# Binding the sheet and loops of an Acinetobacter DUF2158 protein

The site on this DUF2158 domain-containing protein from Acinetobacter posed a problem of mixed chemistry. Its strands exposed aromatic and aliphatic side chains among charged and polar ones, so a binder had to cover a greasy surface without stranding the polar groups around it. All binding outcomes and structures described here were computed, not measured.

Target sequence: MGKFNIGDVVYLKSGSPAMTINRLIEERGNVECVWFVENEQKQFIFNEDTLIPKDPKSGFIEVWSNSERSSF

Starting minibinder of 85 residues: SLNESVDALLDRLENLARRLDRVAKSAATRSVARPTKGLVRYMRRERAERAARGEGAGEDDPGEVDALRLQIAQLRRMIAEAEAS

Structure prediction before any mutation:
Amino acid sequence: MGKFNIGDVVYLKSGSPAMTINRLIEERGNVECVWFVENEQKQFIFNEDTLIPKDPKSGFIEVWSNSERSSF
Amino acid sequence: SLNESVDALLDRLENLARRLDRVAKSAATRSVARPTKGLVRYMRRERAERAARGEGAGEDDPGEVDALRLQIAQLRRMIAEAEAS
């Protein structure tokens, strides 16, 4: 079912900086995410079920306004 | 290890994330701690909501357990590096 591929931009469902998938970890849907802060790269492994492809604070995700029928 | 539950792993992860936030010397290192604390709150809320619906009696998801263990190991390394420098 793999939801993401290397190079995809993702966010934690709970909020995070934009992250790029760097590596798929075999078994159980874990992925290594990378991002930069100033001149330093960080990486961290998350389960794909905690990730979404859109910034949850952007206003296009159902969390923002679930009762509206806005179309974009 | 004794096959810790997701709840026990979340407690450990939260404690490590708070510790990392205290000892971090760069914004880059802190950028791990804050999202990790948010993730713990999110996962606790999701598990509580499942339990309230009567769906939380099942076994923990192996993928969640694996992710939490890897995250704990990563935070321990980052804390050790921050404390050593």
């Amino acid at each position: 079912m793999g939801k993401f591929n290397i190079g995809d931009v993702v966010y934690l469902k709970s909020g995070s900086p934009a992250m790029t998938i760097n590596r798929l970890i075999e078994e159980r849907g874990n992925v290594e995410c990378v991002w930069f802060v100033e001149n330093e790269q960080k990486q961290f492994i998350f389960n794909e079920d905690t990730l979404i492809p859109k910034d949850p604070k952007s206003g296009f995700i159902e969390v923002w306004s679930n009762s509206e029928r806005s179309s974009f | 290890s004794l096959n810790e539950s997701v709840d026990a792993l979340l407690d450990r992860l939260e404690n490590l994330a708070r510790r990392l936030d205290r000892v971090a010397k760069s914004a880059a290192t802190r950028s791990v701690a804050r999202p990790t604390k948010g993730l713990v709150r999110y996962m606790r809320r999701e598990r509580a909501e499942r339990a309230a619906r009567g769906e939380g009696a099942g076994e923990d998801d192996p993928g969640e357990v694996d992710a939490l263990r890897l995250q704990i190991a990563q935070l321990r390394r980052m804390i050790a590096e921050a404390e050593a420098s």

The binder met the target mainly through two helices. Helix 2 lay across target Trp35, Phe44 and Phe46 and reached the loop around Ser14, while helix 3 ran past target Arg28, Asn47, Ile45 and Phe44.

## The start of helix 3 and the amino terminus

Trial 1 made P62L + D66N in helix 3. Binder Pro62 had rested against target Arg28, and binder Asp66 had sat near the like charge of target Glu27. The pair yielded a binder predicted to grip the target far less firmly than the starting design, which remained the running best. No reliable bound arrangement emerged. Proline often suits the first turn of a helix, so its loss may have outweighed any relief of repulsion, but neither edit was tested alone.

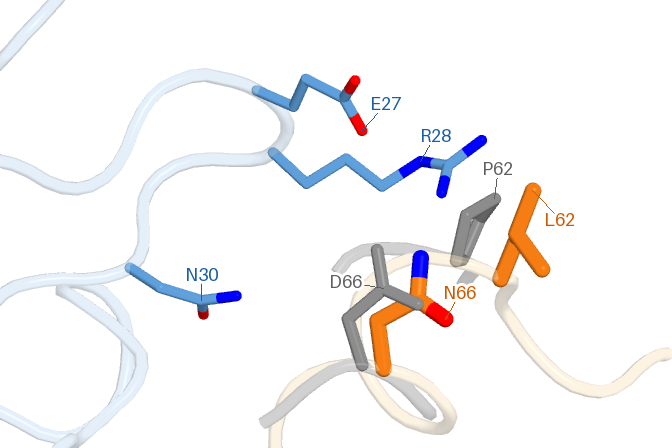
P62L + D66N laid onto the earlier pose, with old side chains in gray, new ones in orange, and target Glu27, Arg28 and Asn30 in blue. Here and below, any dashes link polar atoms that lie close in one sampled model; the discussion ignores those that don't recur across predictions.

Trial 2 made L2P + A8E, in the binder's opening loop and helix 1, where neither residue had kept steady contact with the target. These edits rendered the binder more potent in predicted binding, and it became the running best. The new residues made no lasting contact either. Binder Asp66 no longer lay close to target Glu27, which may have eased repulsion, though any such effect was indirect.

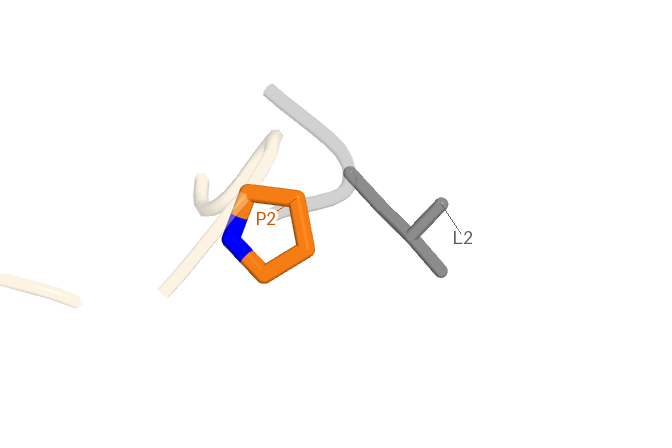
L2P, with no target residue near enough to be drawn.

## Around the aromatic face

Trial 3 made P35N + Q74I. Binder Pro35, in helix 2, had grazed target Leu12, Gly15, Ser16 and Pro17. Binder Gln74, in helix 3, had hydrogen-bonded to the backbone of target Gln43 and leaned on Phe44. With these edits, the modelled hold on the target loosened greatly, and the binder could not be placed with confidence. A polar asparagine may have suited the surroundings of target Leu12 poorly, and isoleucine could not supply glutamine's hydrogen bond, but the blame could not be divided.

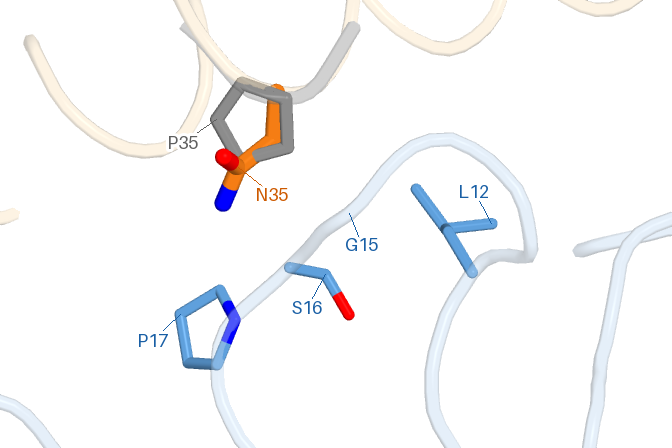
P35N laid onto the earlier pose, beside target Leu12, Gly15, Ser16 and Pro17.

Trial 4 made D21E in helix 1, where the aspartate had no consistent target partner. It yielded a binder expected to grip less firmly than the running best. The glutamate kept the charge and also found no partner, so the contacts did not explain the loss.

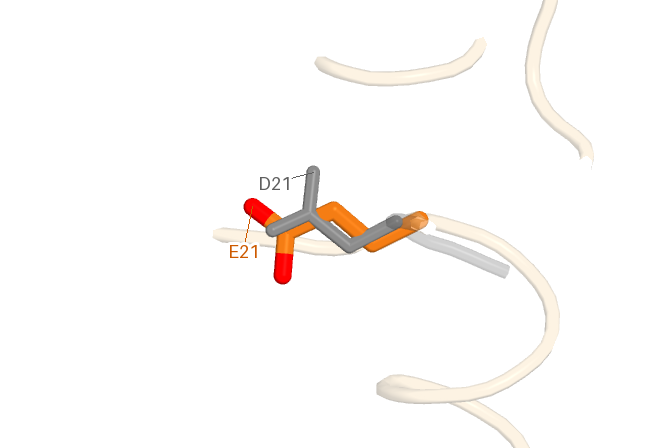
D21E, with no target residue within drawing range.

Trial 5 made S31T in helix 2, where the serine had hydrogen-bonded to target Trp35. The edit rendered the binder far less potent in computed binding, with no dependable placement on the target. Threonine keeps a hydroxyl but adds a methyl branch, which this version of the interface may have been unable to accommodate.

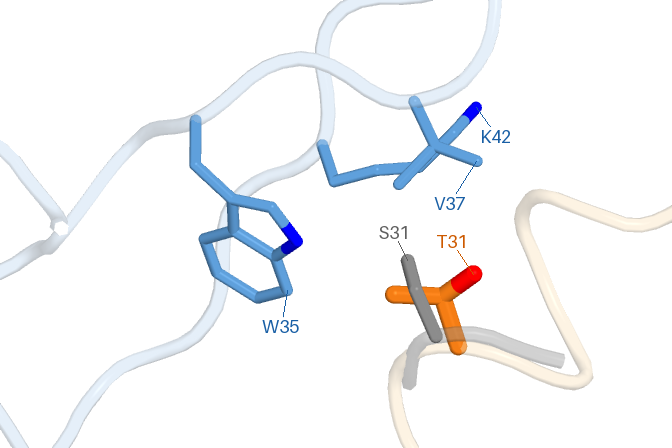
S31T beside target Trp35, Val37 and Lys42.

Trial 6 made T29E + V32M in helix 2. Binder Thr29 had brushed target Lys42, and binder Val32 had nestled against target Trp35, Lys42 and Phe44. With the pair, the predicted hold loosened. Glu29 formed no steady contact, while Met32 reached target Trp35, Phe44 and Phe46, and binder Ala67 also met Phe46. However, binder Ser31 lost its hydrogen bond, and binder Ala28 and Tyr42 parted from target Lys42 and Ser14, respectively. The longer methionine may have shifted the helix, gaining aromatic contact at its neighbours' expense.

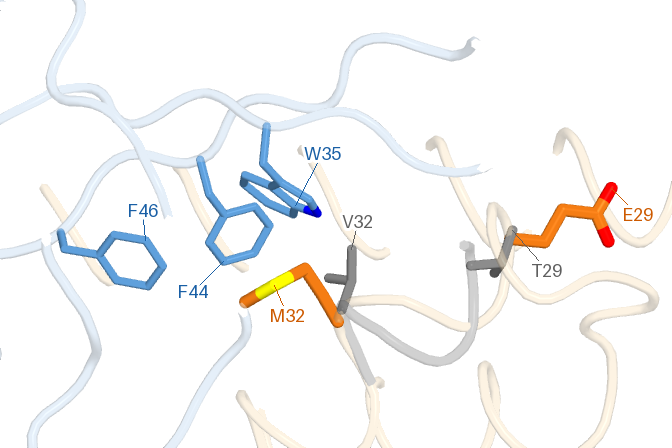
T29E + V32M, with the old binder laid onto the new pose, near target Trp35, Phe44 and Phe46.

## Small side chains at the helix starts

Trial 7 made G63A in helix 3, where the glycine backbone of the running best had hydrogen-bonded to target Asn30. It yielded a binder predicted to grip far less firmly. Ala63 only skimmed target Asn30 and Asn47, without that bond. A disturbed backbone approach, with no new interaction to compensate, was a plausible cause.

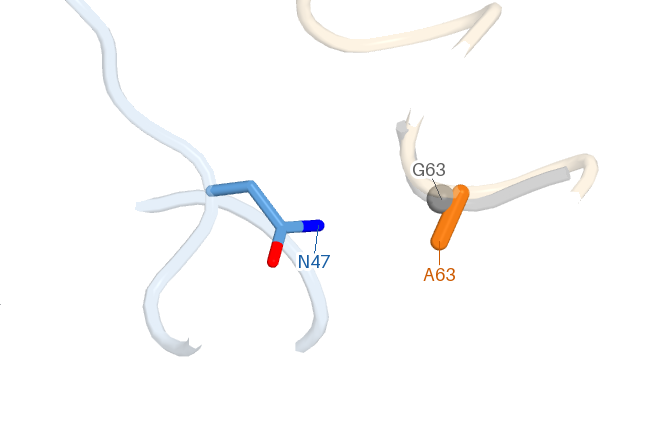
G63A near target Asn47, with the old binder laid onto the new pose.

Trial 8 made A28W + S31M in helix 2. Binder Ala28 had fitted against target Val37, Glu40 and Lys42, and binder Ser31 had bonded to target Trp35. The edits rendered the binder far less potent in modelled binding, and no trustworthy complex was obtained. Both added bulk where the helix ran close to the target, and methionine also removed a hydroxyl, so either could have been responsible.

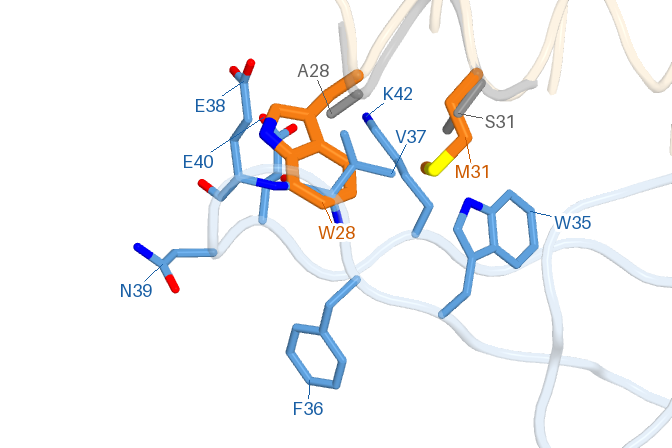
A28W + S31M laid onto the earlier pose, near target Trp35, Val37, Glu40 and Lys42.

## The target's Leu12 loop and Phe44 strand

Trial 9 made P35I, replacing the binder proline that had only lightly met target Leu12, Gly15, Ser16 and Pro17. With P35I, the predicted hold tightened, and this design became the running best. Ile35 settled against target Leu12, Ser16 and Trp35. Binder Ser26 and Thr29 gained hydrogen bonds to target Glu40 and Lys42, respectively, and binder Met78 reached Lys42, although binder Leu39 left target Leu12. Isoleucine probably filled a hydrophobic space that proline had underused. Removing a mid-helix proline may also have helped, though that had not sufficed in the variant carrying asparagine.

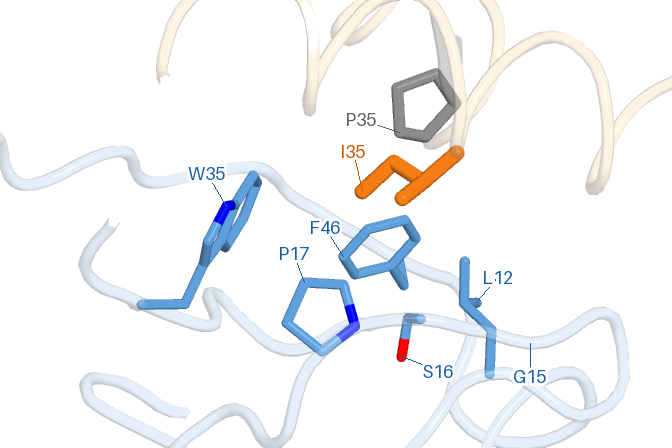
P35I among target Leu12, Gly15, Ser16, Pro17, Trp35 and Phe46.

Trial 10 made G38H + Q74W. Binder Gly38, in helix 2, had scarcely reached target Ser14, while binder Gln74 had engaged target Phe44 and the Gln43 backbone. The pair yielded a binder computed to grip less firmly than the running best. His38 met target Phe72, and Trp74 spread over target Gln43, Phe44 and Ile45 without the hydrogen bond. Broader contact thus brought no predicted gain, perhaps because one or both rings fitted awkwardly.

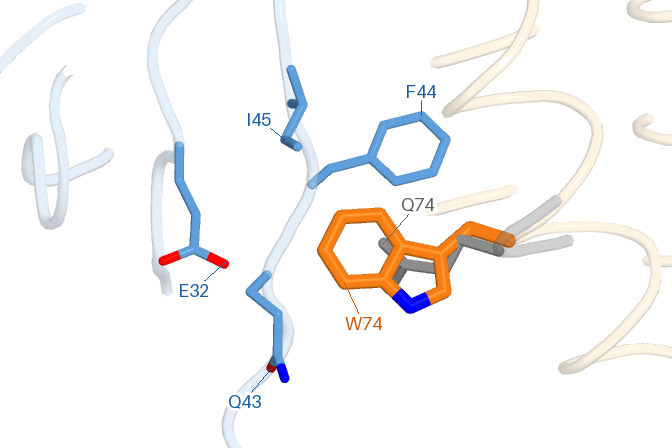
Q74W beside target Glu32, Gln43, Phe44 and Ile45.

## The charged and polar margins

Trial 11 made A28T + D66R. Binder Ala28 had lain against target Val37, Glu40 and Lys42, and binder Asp66 by now formed a salt bridge with target Arg28. With these edits, the expected hold loosened sharply, leaving no credible bound position. Arginine would have set a positive charge beside another, and branched threonine may have crowded the alanine's site. The trial did not separate these explanations.

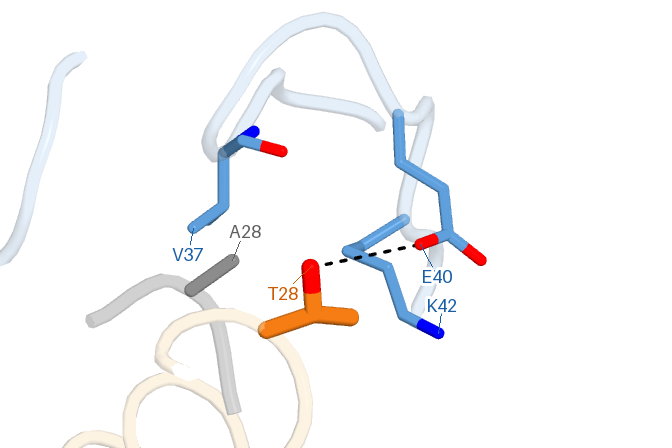
A28T beside target Val37, Glu40 and Lys42.

Trial 12 made G63E + A67N in helix 3, where the Gly63 backbone had bonded to target Asn30 and binder Ala67 had touched target Asn47. The resulting binder was predicted to grip about as firmly as the running best, and the edits were not kept. Glu63 rested on target Arg28, while Asn67 touched target Asn47 and hydrogen-bonded to Asn30. Nearby contacts shifted too: binder Gln74 gained target Ile45, for example, and binder Pro62 lost target Arg28. Glycine was therefore replaceable in this setting, possibly because Asn67 supplied the bond to Asn30 that the G63A variant had lacked.

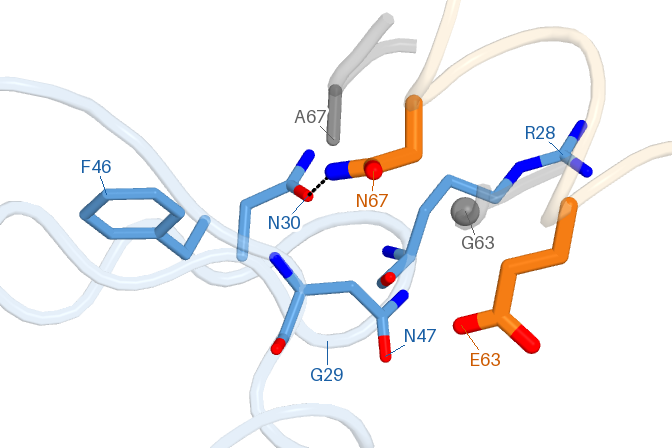
G63E + A67N near target Arg28, Gly29, Asn30, Phe46 and Asn47.

## Along the helices

Trial 13 made S31T again, now alongside Ile35, with the serine still bonded to target Trp35. The edit rendered the binder neither clearly more nor less potent in predicted binding, and it was not carried forward. Thr31 traded the hydrogen bond for contact with target Pro17 and Val37. The contrast with trial 5 suggested that Ile35, a turn away, had made the interface more tolerant.

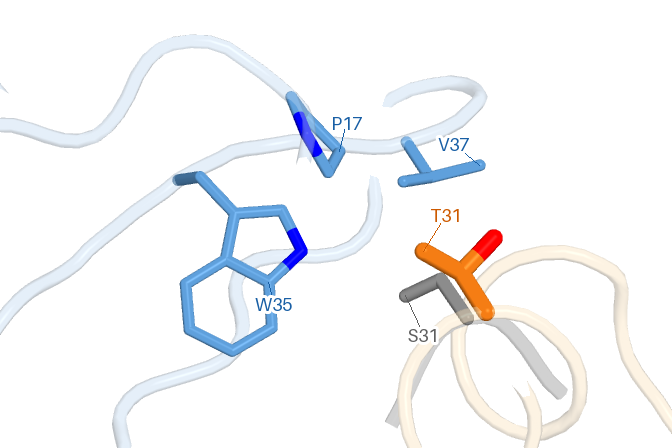
S31T beside target Pro17, Trp35 and Val37.

Trial 14 made L16A + R45K, in helices 1 and 2, at positions without steady target contact. With both edits, the computed hold was essentially unchanged, and the running best stood. Neither new residue engaged the target, consistent with these positions contributing little directly.

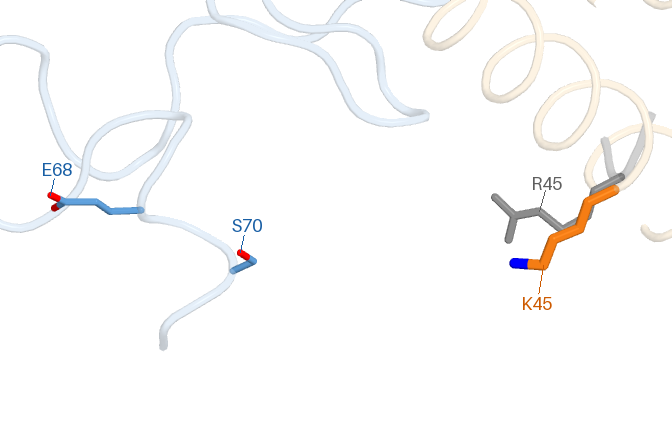
R45K with target Glu68 and Ser70.

Trial 15 made K37M + Q74S. Binder Lys37, in helix 2, had no regular target partner, while binder Gln74 had bonded to the target Gln43 backbone and lain on Phe44. The pair yielded a binder predicted to grip more firmly, which became the running best. Met37 made no steady contact, Ser74 kept only target Phe44, and binder Met78 left target Lys42. The glutamine's hydrogen bond was evidently dispensable here, but the contacts did not explain the gain, and neither edit could be credited alone.

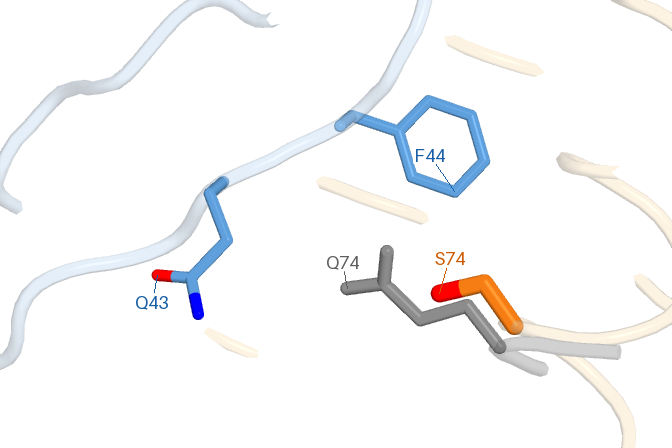
Q74S beside target Gln43 and Phe44.

Trial 16 made A28E, where the binder's alanine had sat against target Glu40 and Lys42. It rendered the binder far less potent in modelled binding, with no convincing docked arrangement. Although glutamate could in principle pair with Lys42, crowding or repulsion from Glu40 probably dominated. Crowding would also fit the variants that carried tryptophan or threonine here.

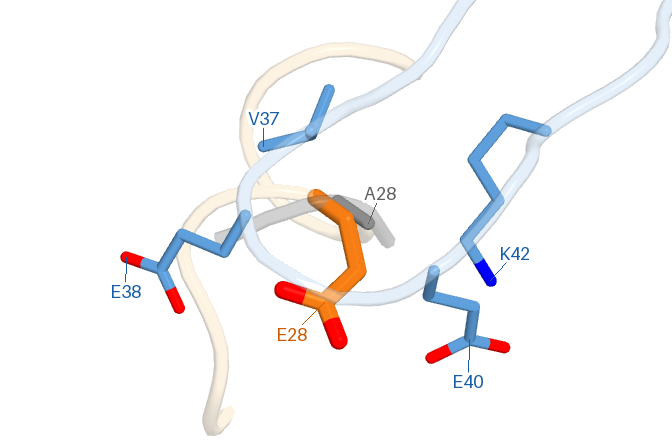
A28E near target Val37, Glu38, Glu40 and Lys42.

## The whole interface

The best design came from trial 15 and carried L2P + A8E + P35I + K37M + Q74S. It was predicted to bind far better than the starting design, with a confidently modelled interface.

Final sequence: SPNESVDELLDRLENLARRLDRVAKSAATRSVARITMGLVRYMRRERAERAARGEGAGEDDPGEVDALRLQIASLRRMIAEAEAS

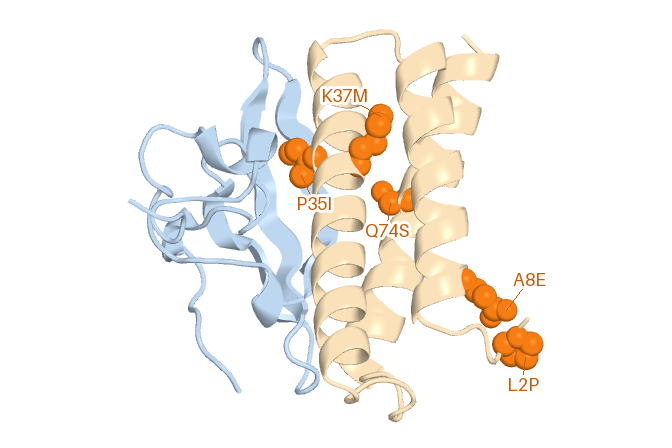
The final complex, with the target in pale blue, the binder in pale orange and side chains that differ from the start as orange spheres.

The predictions favored aliphatic side chains on helix 2 over the target's aromatic face: Val32 on target Trp35 and Phe44, Ile35 on target Leu12 and Trp35, and Leu39 on target Phe46. Of these, Ile35 had the clearest support. On helix 3, Leu70 covered target Ile45, Gln71 bonded to its backbone, and Leu75 and a small Ser74 met target Phe44.

Around this core, the favored designs gave polar groups partners. Binder Ser26, Thr29 and Ser31 bonded to target Glu40, Lys42 and Trp35, respectively, binder Asp66 paired with target Arg28, and the binder's Gly63 backbone bonded to target Asn30. The predictions argued against enlarging binder Ala28 or giving up the Asn30 bond without a substitute. More tentatively, since these edits came in pairs, they disfavored extra bulk at binder positions 32 and 74, a polar residue at 35, and loss of the negative charge at 66.